# Fitting a nanobody to an acidic face of threonine dehydratase

The site on this Bacillales threonine dehydratase, possibly a single domain of the enzyme, posed a mixed chemical problem. Acidic side chains lay among strand backbone and small apolar patches, so a binder had to cover greasy surface without leaving charges or hydrogen-bonding groups unpartnered. Every structure and effect described here was predicted, and none was measured.

Target: MEFSLCSFDGALPVEVTIDEDNGRYMIRKSDTSGEFFNSPFELIAWVKAHFQEDDFCDPQEFKAMISQLSEYENAS

Starting nanobody: QVQLQESGGGSVQPGGSLTLSCAASGYTSDNTRYGWFRQAPGKENEGVAAIIVATGTTTYADSVKGRFTISRDNAKDTVYLRMNSLKPEDTAIYYCASWESYIFRPGLEFYWGQGTQVTVSS

Predicted starting complex, target first:
Amino acid sequence: MEFSLCSFDGALPVEVTIDEDNGRYMIRKSDTSGEFFNSPFELIAWVKAHFQEDDFCDPQEFKAMISQLSEYENAS
Amino acid sequence: QVQLQESGGGSVQPGGSLTLSCAASGYTSDNTRYGWFRQAPGKENEGVAAIIVATGTTTYADSVKGRFTISRDNAKDTVYLRMNSLKPEDTAIYYCASWESYIFRPGLEFYWGQGTQVTVSS
Repeated sequence: MEFSLCSFDGALPVEVTIDEDNGRYMIRKSDTSGEFFNSPFELIAWVKAHFQEDDFCDPQEFKAMISQLSEYENAS
Repeated sequence: QVQLQESGGGSVQPGGSLTLSCAASGYTSDNTRYGWFRQAPGKENEGVAAIIVATGTTTYADSVKGRFTISRDNAKDTVYLRMNSLKPEDTAIYYCASWESYIFRPGLEFYWGQGTQVTVSS
């Protein structure tokens, strides 16, 4: 599961990755810095705590990402 | 492919106004977004405003809300940034950008213009 979103924080997209096959849970922010997590739940908690709809260029894509992450969290 | 060319930059005093234009050529679809980004000397690039072609929905960075307005003329394929109440902090090179975004697609790629300088000084 991967997302790429336009953010007002920089020219590069925000990349969100949940790769269960490789155990890779990461966020690449607009400044190219990364957040790495030990589980998808830690990543999802981080996203909900640190990202706001107003940070992103297309609020509907942000909402769709949050919905997909919440569905993933509930199904696990 | 989309090609982008900015114009309308210049020097103004604080409190002044400018309107930037971005001539877009090439393919535009309902998935297309246009936006303005800026880079001040010694600072990282930041987003300013975006417009979604399909809906006309506009979004703004907090630092420019209420002062800047993005719009698009569908007939001329031109995107505008009207900047009011300009501050010295708005001094930057302003870039027009275009992208197509799909919700579940990695590697969002932007097309960029060459940039236009805006200088706000007393």

Numbering runs sequentially along each chain and follows no antibody scheme. Mutated residues belong to the nanobody, and the residues they touched belong to the target. Each step was made on, and compared with, the template: the best design up to that point.

## Step 1: Trp99 to Tyr and Ile103 to Lys

In the CDR3 loop, Trp99 rested on Cys6 and Cys57, and Ile103 on Glu61 and Ala64. Replacing both was predicted to weaken binding greatly. No reliable complex emerged, so neither the smaller ring nor the new charge could be singled out.

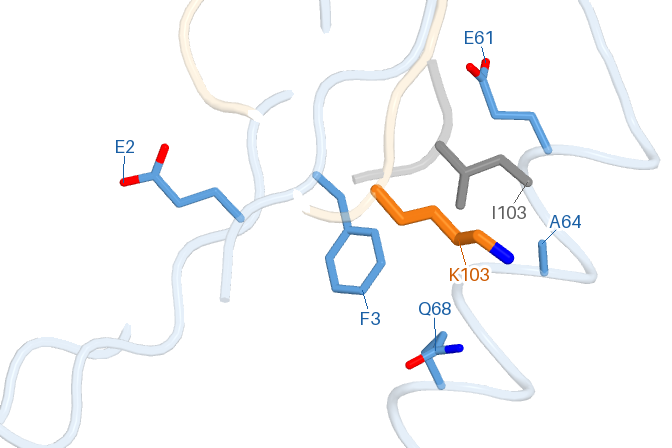
Ile103 to Lys near target Glu61 and Ala64, with the old side chain gray, the new one orange and target residues blue. Dashes in these pictures mark polar contacts in a single prediction; a bond that most other predictions lack is treated as absent in the text.

## Step 2: Pro106 to Tyr and Phe110 to Val

Also in CDR3, Pro106 touched Glu2, while Phe110 covered Cys6 and Pro13. The pair weakened predicted binding. Tyr106 reached Glu15 as well as Glu2, but Val110 held no lasting contact, and the binder's Thr59 let go of Cys57. Losing the ring may have outweighed the gain.

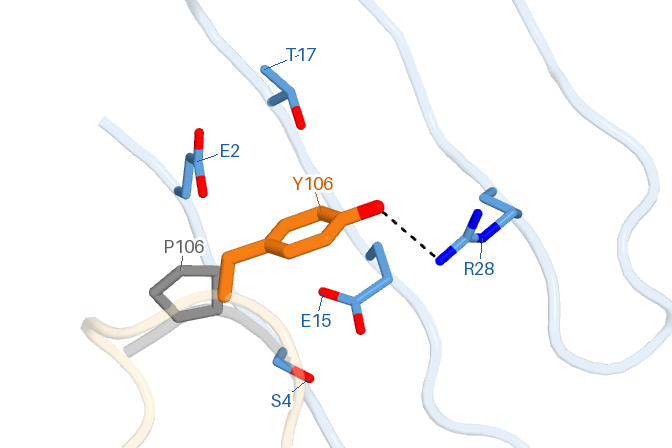
Pro106 to Tyr near target Glu2 and Glu15.

## Step 3: Gly107 to Leu

Gly107, in CDR3, hydrogen-bonded to Glu15 through its backbone. Leucine was predicted to weaken binding sharply and gave no dependable pose. The loop probably needed glycine's small size or backbone freedom here.

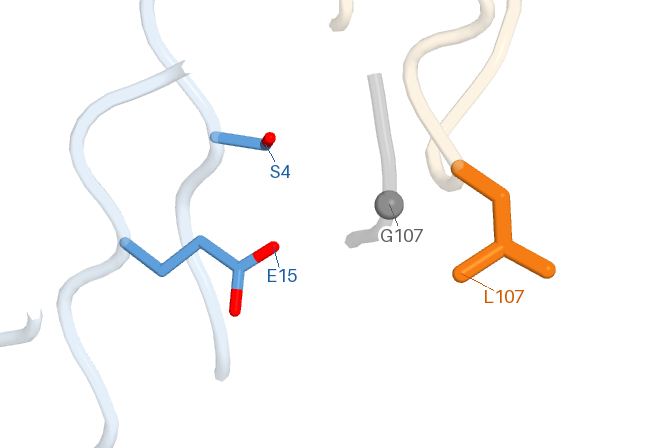
Gly107 to Leu near target Ser4 and Glu15.

## Step 4: Phe110 to Tyr

Phe110 lay against Cys6 and Pro13. Adding a hydroxyl was predicted to strengthen binding, and Tyr110 entered the template. It kept both partners and added Leu12, although the binder's Leu108 slipped off Cys6. The longer aromatic side chain seemed to cover this apolar loop more fully.

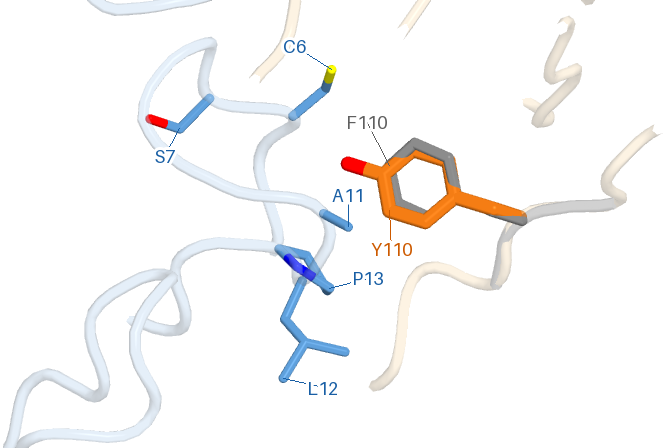
Phe110 to Tyr near target Cys6, Leu12 and Pro13.

## Step 5: Ser101 to Phe

Ser101, in CDR3, hydrogen-bonded to Glu61. With phenylalanine, predicted binding weakened. The ring lay on Glu61 and Ala64, and the binder's Trp99 took up a hydrogen bond to Glu61. A small hydroxyl probably suited that carboxylate better than an apolar ring did.

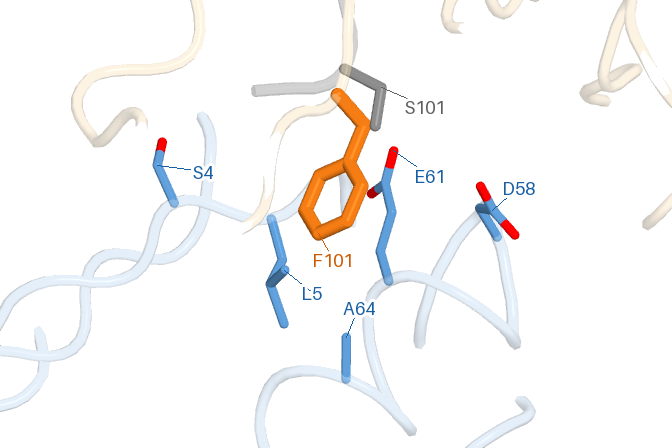
Ser101 to Phe near target Glu61 and Ala64.

## Step 6: Tyr102 to His

Tyr102, in CDR3, only grazed Glu61. Histidine was predicted to strengthen binding and was carried forward. It merely brushed Ser4 and Glu61, so the contacts did not explain the gain.

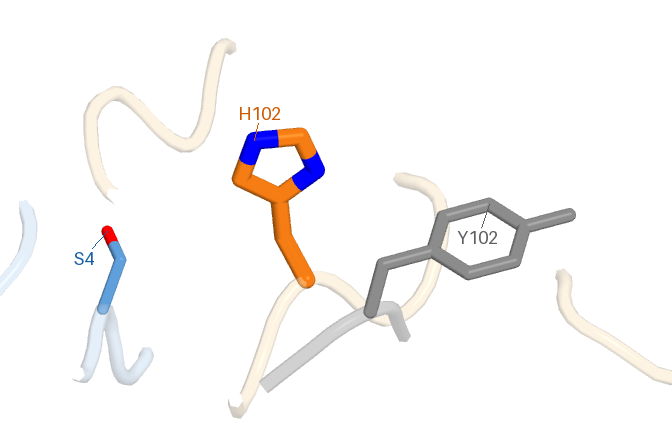
Tyr102 to His near target Ser4.

## Step 7: Phe104 to Met and Tyr110 to His

Phe104, in CDR3, sat against Phe3 and Gln68, and Tyr110 against Cys6, Leu12 and Pro13. Changing both weakened predicted binding severely, leaving no credible complex. Each mutation removed a large ring, and either could have been responsible.

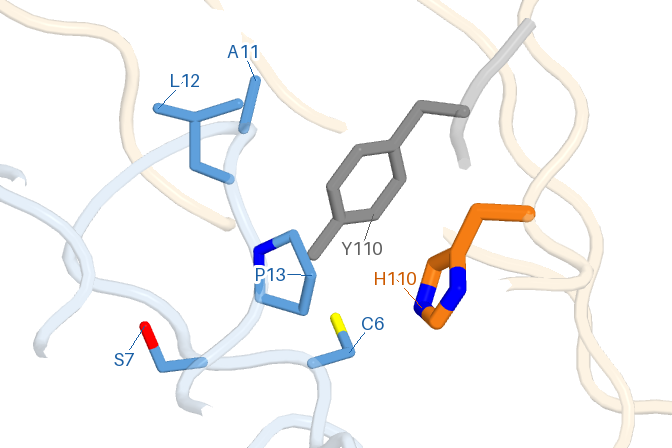
Tyr110 to His near target Cys6, Leu12 and Pro13.

## Step 8: Leu108 to Val

Leu108, in CDR3, made a backbone hydrogen bond to Ser4 and nestled against Ser4, Leu5 and Pro13. Valine was predicted to weaken binding greatly, and no pose could be trusted. The shorter side chain presumably could not fill the same space.

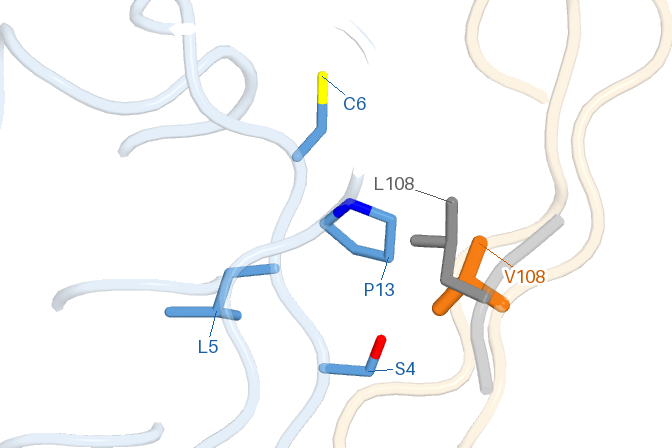
Leu108 to Val near target Ser4, Leu5 and Pro13.

## Step 9: Thr59 to Val and Pro106 to His

Thr59, in CDR2, touched Phe8, Cys57 and Pro59 and hydrogen-bonded to the Cys57 backbone; Pro106 touched Glu2. A large weakening of binding was predicted. His106 stayed on Glu2, but Val59, lacking a hydroxyl, lost Cys57 altogether. The salt bridge from binder Lys65 to target Asp54 also went. The missing hydroxyl was a plausible cause, though never tested alone.

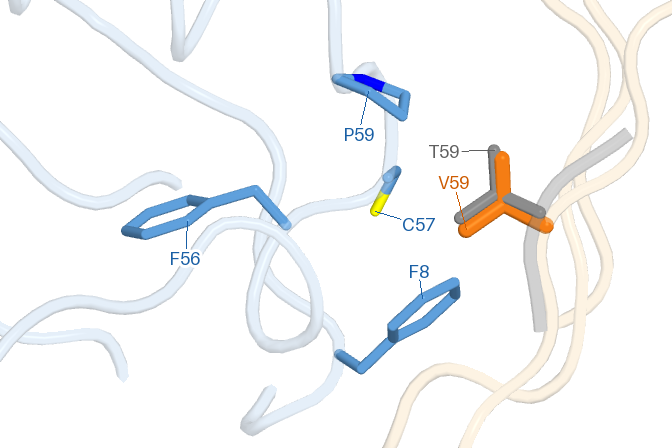
Thr59 to Val near target Phe8, Cys57 and Pro59.

## Step 10: Tyr110 to Val

Tyr110 spanned Cys6, Leu12 and Pro13. Valine alone was predicted to weaken binding. As in step 2, it found no stable partner, the binder's Phe37 picked up Cys6, and its Thr59 left Cys57. Apolar character without reach was apparently not enough.

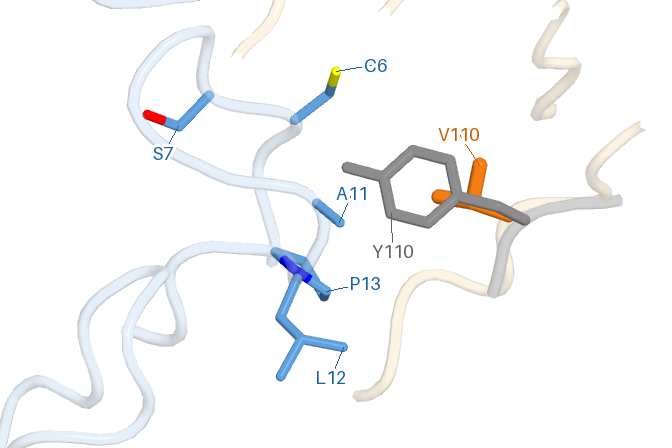
Tyr110 to Val near target Cys6, Leu12 and Pro13.

## Step 11: Tyr110 to Gln

The same tyrosine, covering Cys6, Leu12 and Pro13, next became glutamine. Predicted binding weakened sharply. Gln110 only skimmed Cys6, Ala11 and Pro13, suggesting that a flexible amide was a poor substitute for a broad ring.

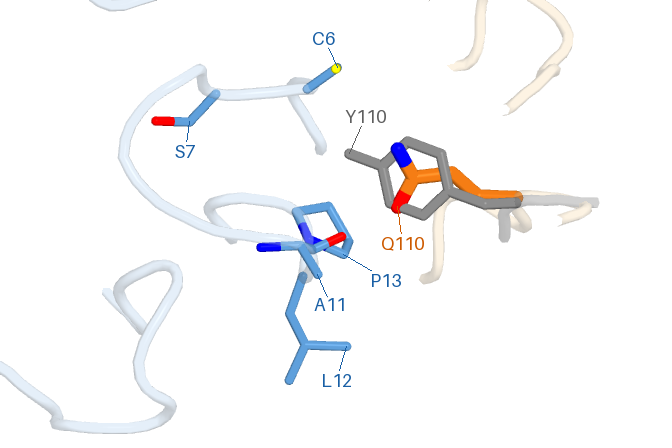
Tyr110 to Gln near target Cys6, Ala11 and Pro13.

## Step 12: Arg105 to Tyr and Leu108 to Gln

Arg105, in CDR3, paired its backbone with that of Ser4, while Leu108 lay on Ser4, Leu5 and Pro13. Together the mutations were predicted to weaken binding greatly, and no convincing complex formed. An amide in leucine's apolar seat was a likely liability, but Tyr105 may have contributed.

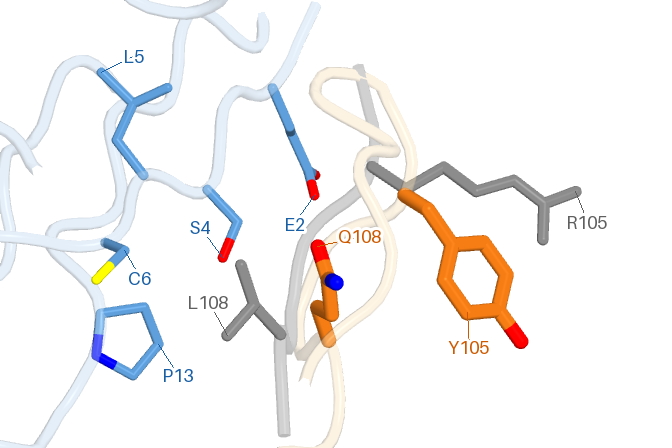
Leu108 to Gln and Arg105 to Tyr near target Ser4, Leu5 and Pro13.

## Step 13: Arg105 to Glu and Tyr110 to Phe

Arg105 had its backbone bond to Ser4, and Tyr110 its hold on Cys6, Leu12 and Pro13. This pair weakened predicted binding substantially. Glu105 only brushed Glu2, Phe3 and Ser4, Phe110 kept just Cys6, and binder Arg33 lost its salt bridge to Glu61. Repulsion from the acidic surface may have compounded the reversal of step 4.

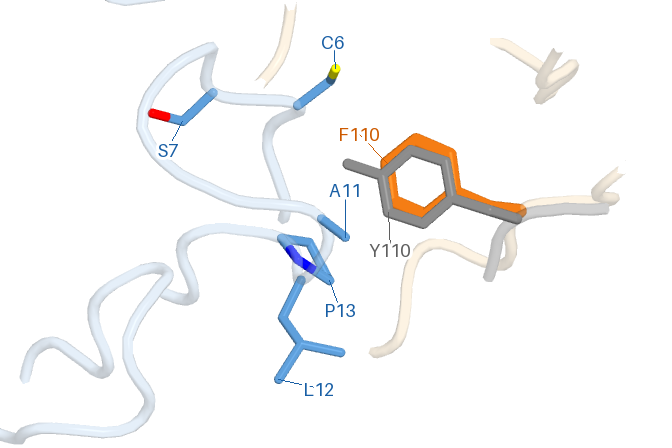
Tyr110 to Phe near target Cys6, Leu12 and Pro13.

## Step 14: Ile103 to Pro and Pro106 to Leu

In this template, Ile103 touched Phe3, Leu5 and Glu61 and paired with the Ser4 backbone; Pro106 touched Glu2. The two mutations were predicted to strengthen binding, and both joined the template. Pro103 kept Glu61 and the backbone bond, Leu106 reached both Glu2 and Glu15, and the binder's Phe104 gained Ala64. Moving the proline may have set the loop in a better shape, though neither mutation was isolated.

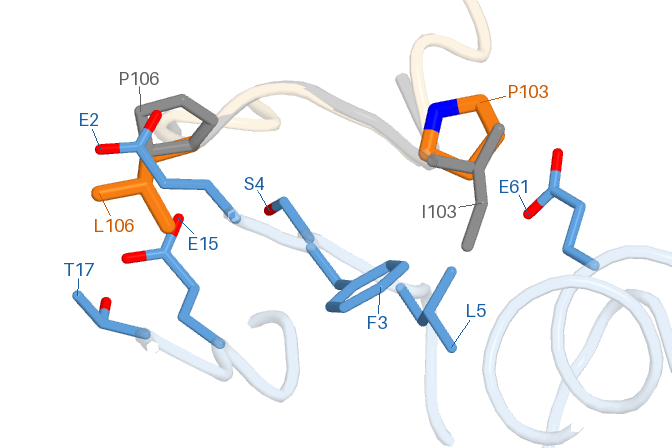
Ile103 to Pro and Pro106 to Leu near target Glu2, Ser4, Glu15 and Glu61.

## Step 15: Arg105 to Glu and Leu108 to Ile

Arg105 now only grazed Glu2, Phe3 and Ser4, while Leu108 bonded to Ser4 and lay on Ser4, Leu5, Cys6 and Pro13. Binding was predicted to weaken. Ile108 kept all those contacts and Glu105 paired with the Ser4 backbone, so the contacts offered no explanation. The added negative charge or isoleucine's different branching might have mattered.

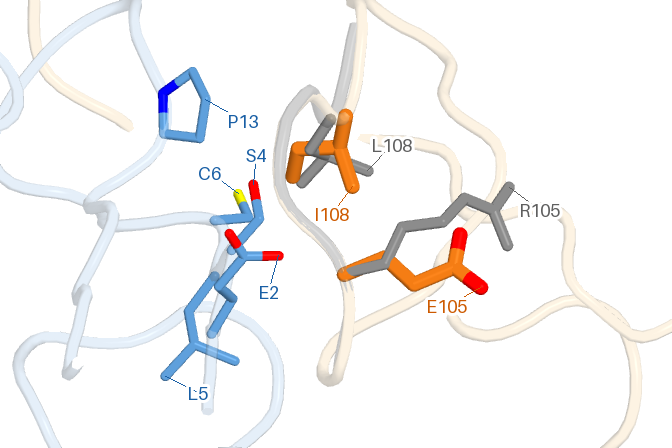
Leu108 to Ile and Arg105 to Glu near target Glu2, Ser4, Leu5 and Pro13.

## Step 16: Pro103 to Leu and Leu106 to Phe

Pro103 held Ser4 and Glu61, and Leu106 spanned Glu2 and Glu15. Enlarging both greatly weakened predicted binding. Leu103 lost the Ser4 bond, Phe106 lost Glu15, and the binder's Gly107 no longer bonded to Glu15. Such scattered losses suggested that the loop had shifted.

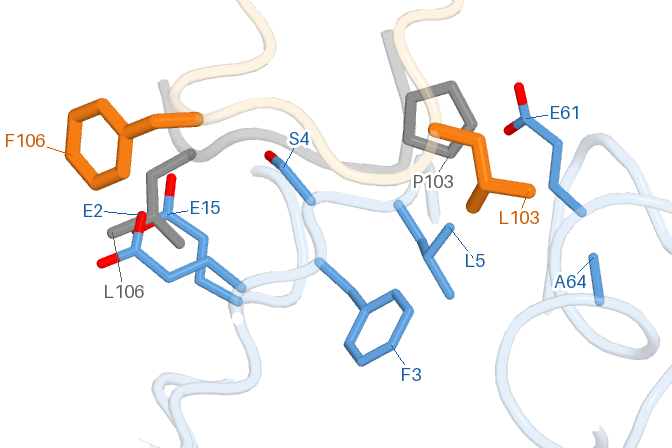
Pro103 to Leu and Leu106 to Phe near target Glu2, Ser4, Glu15 and Glu61.

## Step 17: Leu108 to Ser

Leu108 filled the space beside Ser4, Leu5, Cys6 and Pro13. Serine was predicted to weaken binding severely, with no reliable pose. As with valine, too little apolar bulk was the probable reason.

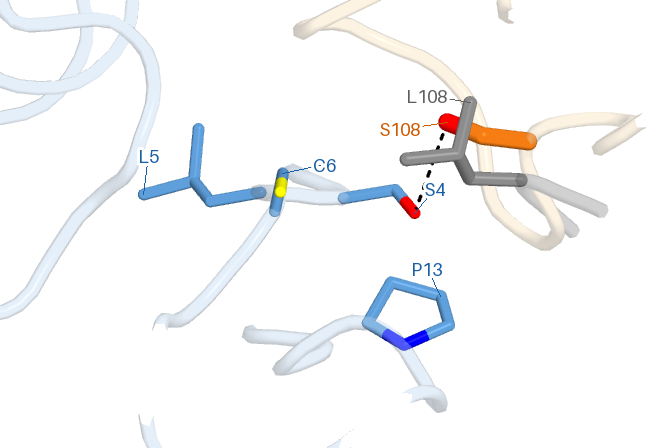
Leu108 to Ser near target Ser4, Leu5, Cys6 and Pro13.

## Step 18: Phe104 to Leu

Phe104 bridged Phe3, Ala64 and Gln68. Leucine brought a large weakening of predicted binding. It retained only Phe3, suggesting that the ring was needed to reach from the target's strand to its helix.

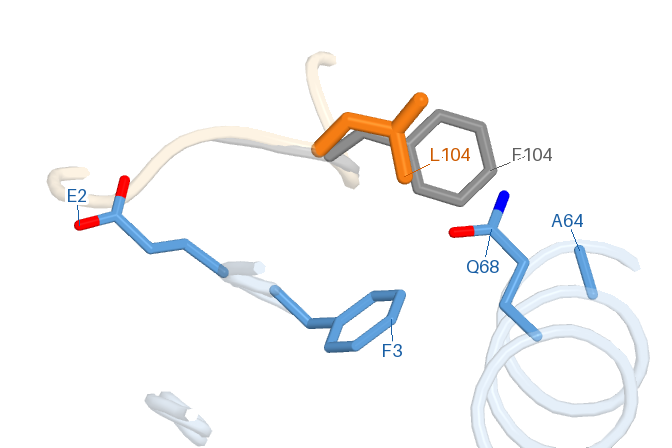
Phe104 to Leu near target Phe3, Ala64 and Gln68.

## What this target wants from a binder

The best design came from step 14 and combined Tyr102 to His, Ile103 to Pro, Pro106 to Leu and Phe110 to Tyr. Its modelled interface was confident, and it was predicted to bind far more strongly than the starting nanobody.

Final nanobody: QVQLQESGGGSVQPGGSLTLSCAASGYTSDNTRYGWFRQAPGKENEGVAAIIVATGTTTYADSVKGRFTISRDNAKDTVYLRMNSLKPEDTAIYYCASWESHPFRLGLEYYWGQGTQVTVSS

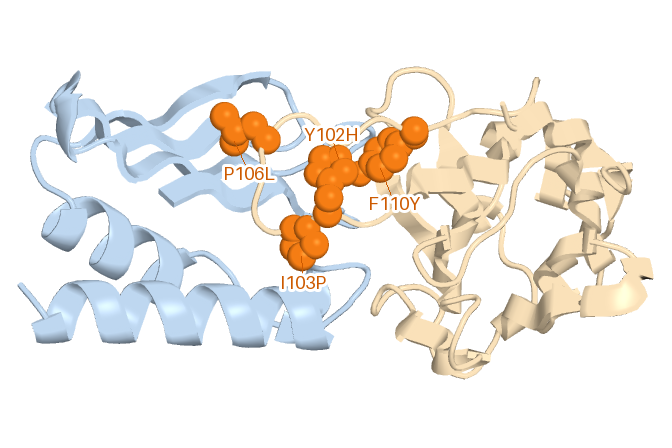
The final complex, with the target pale blue, the binder pale orange and side chains that differ from the start as orange spheres.

The predictions favored a CDR3 lying along the target's first strand, with backbone hydrogen bonds from Pro103 and Leu108 to target Ser4, and from Gly107 to target Glu15. Its key side chains were Phe104 spanning strand and helix, Leu108 filling the patch around target Leu5 and Pro13, and Tyr110 covering the adjoining apolar loop. Pro103 and Leu106 were favored as a pair, and His102 for reasons that stayed unclear.

At the acidic edge, the models favored a small hydroxyl at binder position 101 for target Glu61. They also retained binder Arg33 against Asp58 and Glu61, Trp99 on Cys6 and Cys57, and Thr59 bonded to Cys57, although none of these was mutated alone.

The predictions argued against bulk at binder positions 101 and 107, smaller or polar side chains at 108, and loss of the ring at 104 or 110. Glutamate at 105, tried only in pairs, also looked best avoided beside so acidic a surface.